The target is a STAS/SEC14 domain-containing protein from Fulvivirga, possibly a single domain of it: MDKKVNCYYDQEKGIFYKKLSGDIYLGDLITSWESIIHAKLFPDHTKQFIIDYREARLRVDPDRVKDIANIYKERNHIFSKAKVALIMQKPEQVIMPILVNEEQCGVEFKPFYTEEAAVEWLNR

The starting design is a 76-residue minibinder: NMKKYISELADAFGIDPESRKLVLGQFEILLKVFKRRAEKNGLSFEEILEEVDEKMERALDEFVDFMKQNPGYKKQ

Backbone model:
Amino acid sequence: MDKKVNCYYDQEKGIFYKKLSGDIYLGDLITSWESIIHAKLFPDHTKQFIIDYREARLRVDPDRVKDIANIYKERNHIFSKAKVALIMQKPEQVIMPILVNEEQCGVEFKPFYTEEAAVEWLNR
Amino acid sequence: NMKKYISELADAFGIDPESRKLVLGQFEILLKVFKRRAEKNGLSFEEILEEVDEKMERALDEFVDFMKQNPGYKKQ
């Protein structure tokens, strides 16, 4: 049931990790953030996020990219000025973060091949 | 023109034929989105061409940055 989403807050680094598995639809993105926020799984001041797609496939049509951006826009009291690093290992996955950044939702998205690169970018 | 560009990137990074097809399809969608957005913002024909070219170049730079992090695709 909850196999699609596993999450963890790293208190030392101040980074919230969200690992996705399987086919991920728009509803899954919305529902997972709603559940995480309702359960208060990260401190209110958290601005560093990693979303790990290495075992997942995003099943959202590029025409729906505004709907992804709206998840963050509608929750700007949490996500404003946040950085979201996406861990991806397939070249074709990279375009969606680029499209979401073009929506200018107050959140910076960037894809990375490794967790190490993602953490380095978040600390800049 | 974009197909040629993606082919050159795929050659440089050693992207396999199946992944190359998927990447090309994604950049074609990206181009359509940039064009549609520029038109919706009321830009002139020349401004649309300039903005789309600029945004496509930035998107390609982001793609190149990602590929350079991938040891299996870092072929120089």

The site centers on a helical stretch of the target from Pro91 to Glu103, flanked by a strand carrying Lys110, Pro111 and Phe112 and by loops carrying Pro62, Met88 and Tyr113. The binder meets it mainly with helices 2 and 3. All structures and effects on binding here are computed from a model of the interface, and none is measured. Each variant is compared with the baseline, the best design so far.

What does I29L do in binder helix 2?

Prediction: Binding is essentially unchanged, and the baseline stays. Leucine touches target Pro62 just as isoleucine does, so this contact appears indifferent to where the side chain branches.

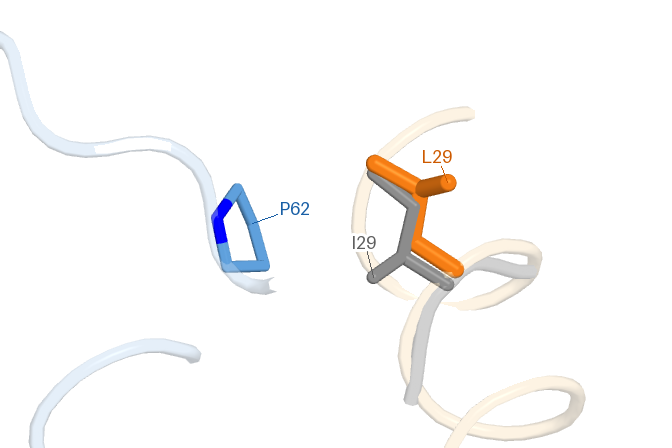
I29L beside target Pro62, with the old side chain gray, the new one orange and target residues blue. Each close-up shows one of several predicted models, with close polar atoms joined by dashes; a bond that most other predictions lack is treated as absent in the text.

How does E62F in helix 3 fare?

Prediction: Binding is improved, and E62F enters the baseline. Binder Glu62 touches target Ile98 and forms a salt bridge with Lys110. Phenylalanine gives up the bridge but reaches target Val94, Pro97, Ile98 and Pro111. Covering this nonpolar patch with a ring is probably worth more than the charge pair.

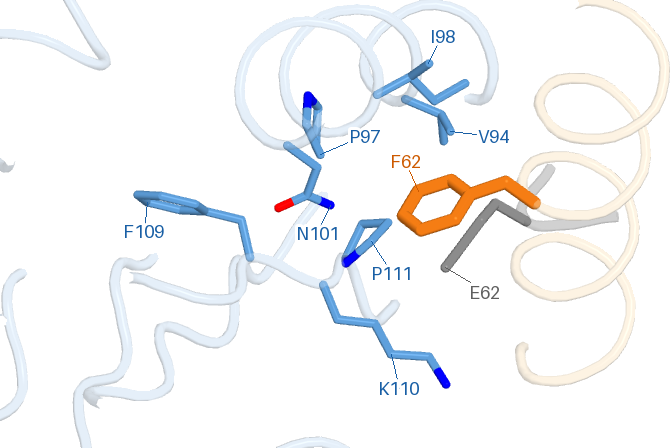
E62F with target Val94, Pro97, Ile98, Lys110 and Pro111.

What follows from F66M, one turn farther along?

Prediction: Affinity is lower, so Phe66 stays. Its ring lies against target Met88, Val94, Pro111, Phe112 and Tyr113. Methionine keeps most of these partners but loses Phe112, suggesting that a slim, flexible chain fills the space less well.

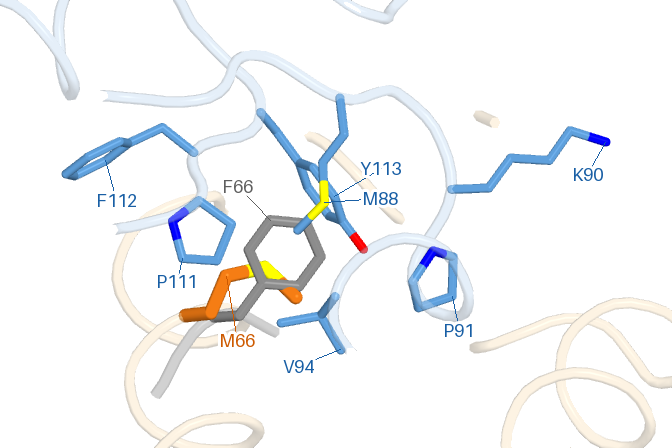
F66M among target Met88, Val94, Pro111, Phe112 and Tyr113.

What is the effect of D65M in helix 3?

Prediction: The substitution is harmful and is dropped. Binder Asp65 forms a salt bridge with target Lys110, which methionine can only rest against. Binder Phe62 also loses touch with target Val94. With Glu62 already gone, the remaining acidic partner for Lys110 may matter.

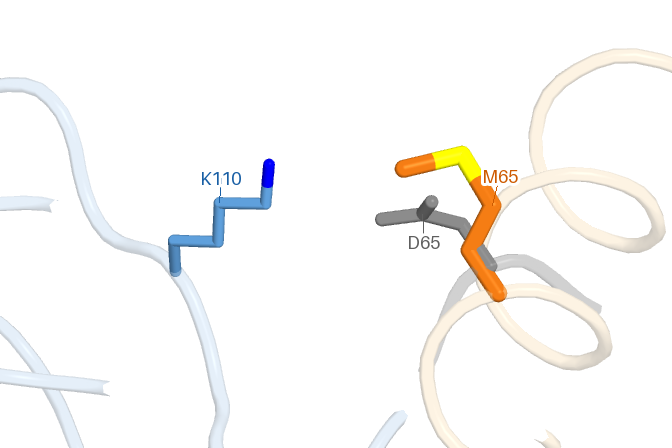
D65M beside target Lys110.

How do Q26D/F63I, in helices 2 and 3, perform together?

Prediction: The variant is a better binder and becomes the baseline. Binder Asp26 touches target Ile95, as glutamine does. The smaller Ile63 meets target Ile98, whereas Phe63 meets Pro91 and Val94. Binder Ile29 gains target Ile95, while binder Ser19 loses its contacts. The helices may settle differently, but neither substitution can be credited alone.

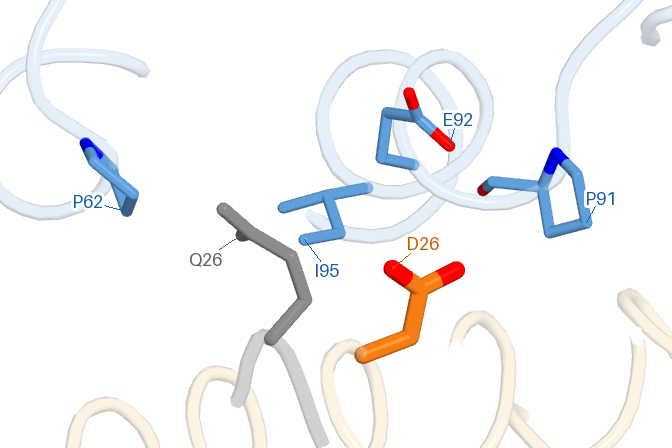
Q26D with target Pro62, Pro91, Glu92 and Ile95.

What happens with F34Y in helix 2?

Prediction: Binding is reduced, and Phe34 is kept. Both rings touch target Leu99 and Glu102, and tyrosine adds a hydrogen bond to Glu102. However, that glutamate loses a contact with binder Lys55 and a salt bridge with binder Arg58, although it gains a bridge with binder Arg37. The hydroxyl may disturb a better arrangement of partners.

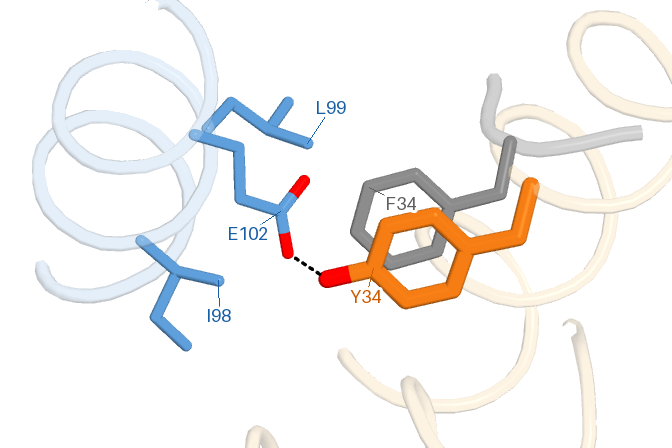
F34Y with target Ile98, Leu99 and Glu102.

What comes of V23T/R37K, both in helix 2?

Prediction: Affinity is far lower, and the pair is discarded. In the baseline, binder Val23 touches target Pro91 and binder Arg37 pairs with target Glu103. The variant cannot be placed reliably, so its contacts are unknown. A hydroxyl at a nonpolar contact or a shorter basic side chain could be responsible.

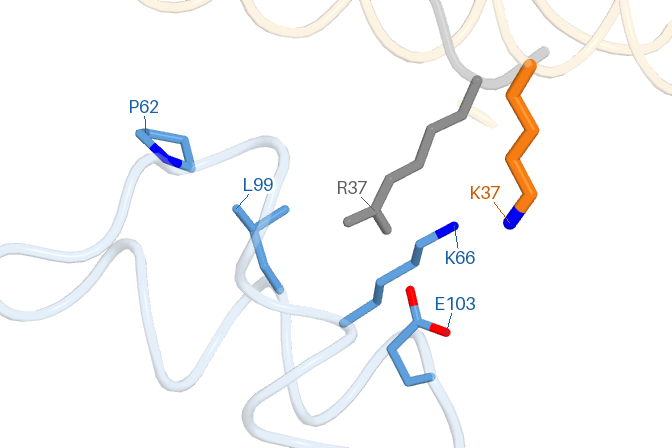
R37K near target Leu99 and Glu103, with the variant laid onto the earlier design's pose.

How does L22K, early in helix 2, compare?

Prediction: The variant is superior by the score, and Lys22 joins the baseline. Leucine touches target Pro91, whereas lysine lies against Glu92. Binder Ser19 regains a hydrogen bond to that glutamate, and binder Ile15 returns to Pro91. A positive charge plausibly suits this acidic neighbor, although no salt bridge appears here.

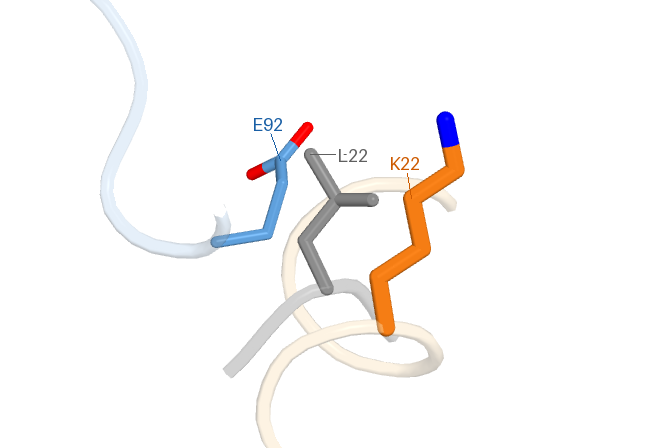
L22K beside target Glu92, with the old binder laid onto the new pose.

What do K55L/A59E do in helix 3?

Prediction: The variant is a much poorer binder and is set aside. Binder Lys55 forms a salt bridge with target Glu102, and binder Ala59 sits against target Ile98. The new complex is too uncertain to read. Removing the charge pair and pushing an acid toward a nonpolar surface are both plausible costs, which this variant cannot separate.

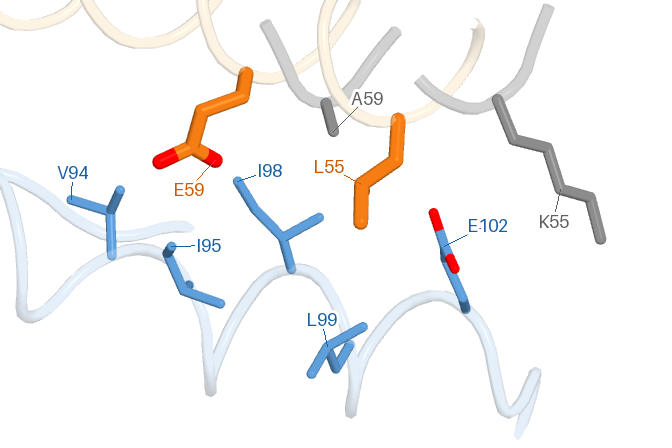
K55L/A59E with target Val94, Ile95, Ile98, Leu99 and Glu102.

What about N70V, in the loop after helix 3?

Prediction: Binding is greatly reduced, so Asn70 remains. Both side chains touch target Tyr113, which leaves the drop unexplained locally. Farther away, binder Ile15 loses target Pro91, and binder Ser19 and Val23 lose Glu92. Valine, branched next to the backbone, may fit the loop poorly and shift the binder.

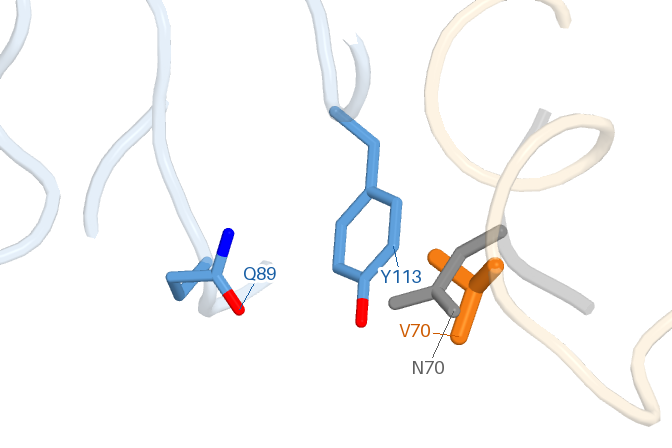
N70V with target Gln89 and Tyr113.

How does G25R in helix 2 turn out?

Prediction: Affinity is higher, and the baseline takes on Arg25. Neither residue makes a lasting contact with the target, although binder Asp16 gains a salt bridge with target Lys90. The benefit is probably indirect, perhaps because arginine supports a helix better than glycine does.

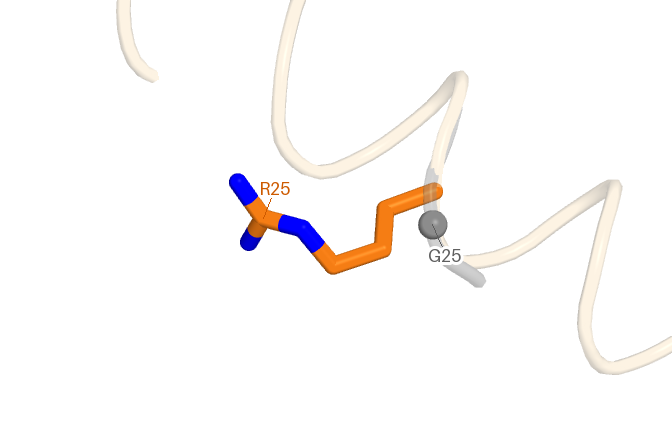
G25R, with no target residue close enough to be drawn.

What does D26N change in helix 2?

Prediction: The substitution is harmless but brings no clear gain, so Asp26 stays. Asparagine keeps the contact with target Ile95 and adds a hydrogen bond to the backbone of target Glu92. A negative charge seems unnecessary here.

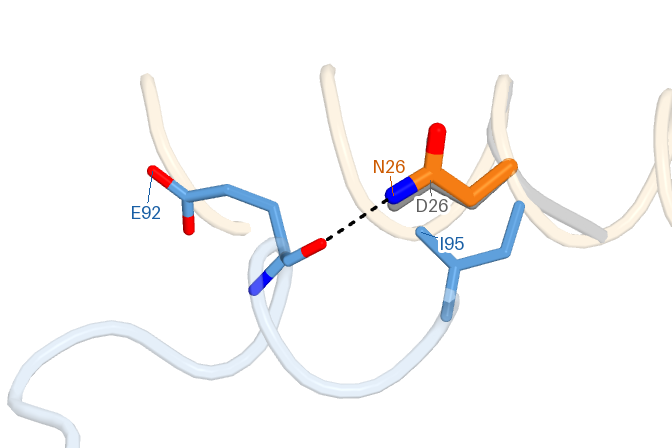
D26N with target Glu92 and Ile95.

How does N70V behave with Arg25 in place?

Prediction: Affinity is again far lower, and the baseline holds. Valine still touches target Tyr113, but binder Ile15 and Ser19 lose target Pro91, and the bridge from binder Asp16 to target Lys90 breaks. New contacts, including a bridge from binder Lys22 to target Glu92, evidently do not compensate.

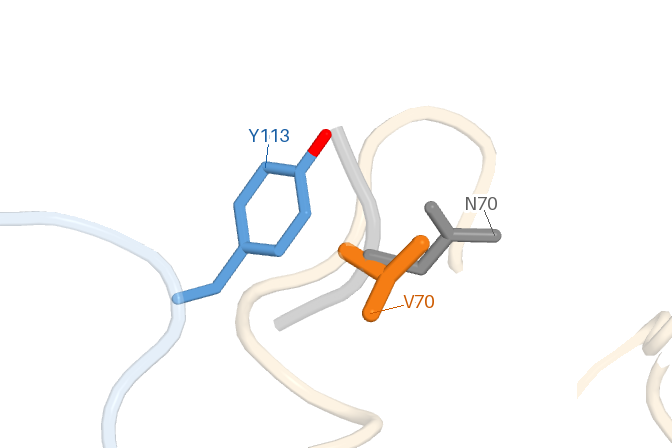
N70V beside target Tyr113.

And F34Y on this baseline?

Prediction: The variant is inferior by the score and is not kept. Tyrosine touches target Glu102 as phenylalanine does, this time without a hydrogen bond. Binder Lys55 again loses a contact with Glu102, consistent with interference from the hydroxyl, and binder Asp16 loses its bridge to target Lys90.

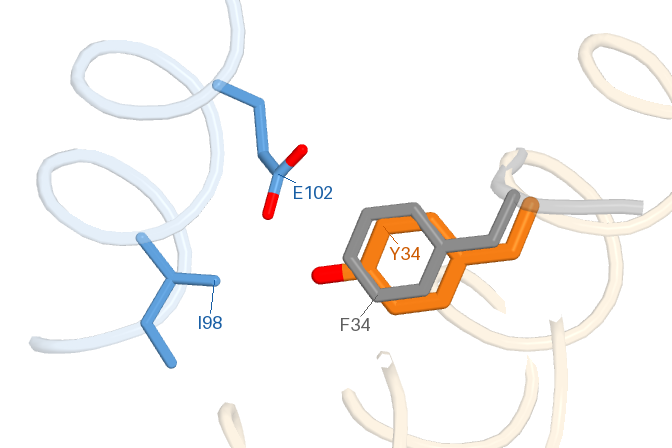
F34Y with target Ile98 and Glu102.

What results from D26N/I29V in helix 2?

Prediction: Binding is about the same, leaving the baseline as it is. Binder Asn26 again touches target Ile95 and bonds to the Glu92 backbone. Binder Val29 retains both of isoleucine's partners, target Pro62 and Ile95, so the extra carbon seems dispensable.

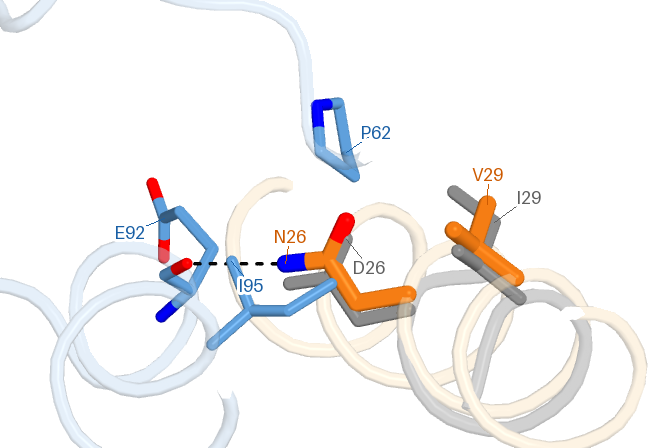
D26N/I29V with target Pro62, Glu92 and Ile95.

What does F66H do in helix 3?

Prediction: The substitution is harmful, and Phe66 is retained. Histidine keeps target Val94, Pro111, Phe112 and Tyr113 and forms a hydrogen bond to the Met88 backbone. It gives up phenylalanine's nonpolar contacts with target Met88, Lys90 and Pro91. As with methionine, covering less of this surface is the likely cost.

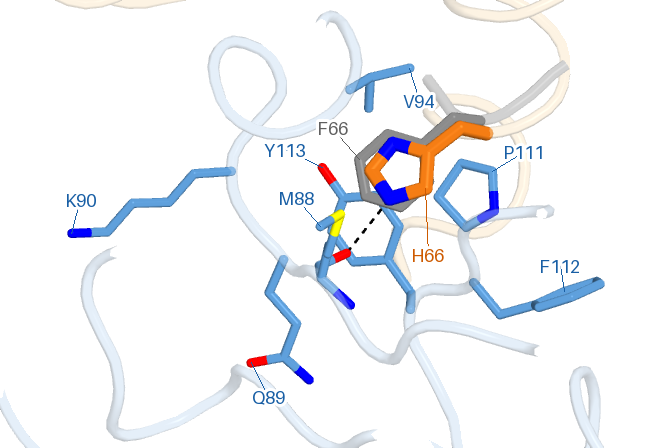
F66H among target Met88, Lys90, Val94, Pro111, Phe112 and Tyr113.

The best design overall carries L22K/G25R/Q26D/E62F/F63I and is a far better predicted binder than the start, with a confidently modelled interface: NMKKYISELADAFGIDPESRKKVLRDFEILLKVFKRRAEKNGLSFEEILEEVDEKMERALDFIVDFMKQNPGYKKQ

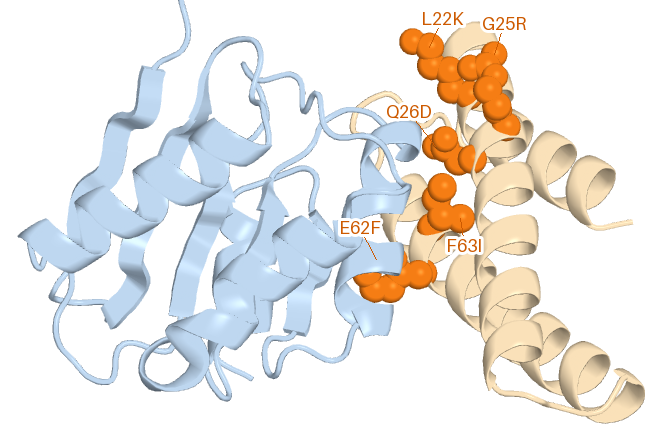
The final complex, with the target pale blue, the binder pale orange and side chains that differ from the start as orange spheres.

For this target, the predictions favor a nonpolar core edged by complementary charges. Binder Phe62 covers target Val94, Pro97, Ile98 and Pro111, while binder Phe66 extends across to Met88, Phe112 and Tyr113. Binder Val23, Leu30, Ala59 and Ile63 complete the core along the target helix, though none is tested alone. At the edges, the favored design sets binder Lys22 by target Glu92, Lys55 and Arg58 by Glu102, Arg37 by Glu103, and Asp65 by Lys110. It also keeps Phe34, Asn70 and the outlying Arg25. Binder position 26 accepts aspartate or asparagine, and position 29 tolerates the aliphatic side chains tried.

The predictions disfavor methionine or histidine at binder position 66, methionine at 65, tyrosine at 34 and especially valine at 70, along with the pairs V23T/R37K and K55L/A59E. An added hydrogen bond does not by itself improve predicted binding in any of these variants.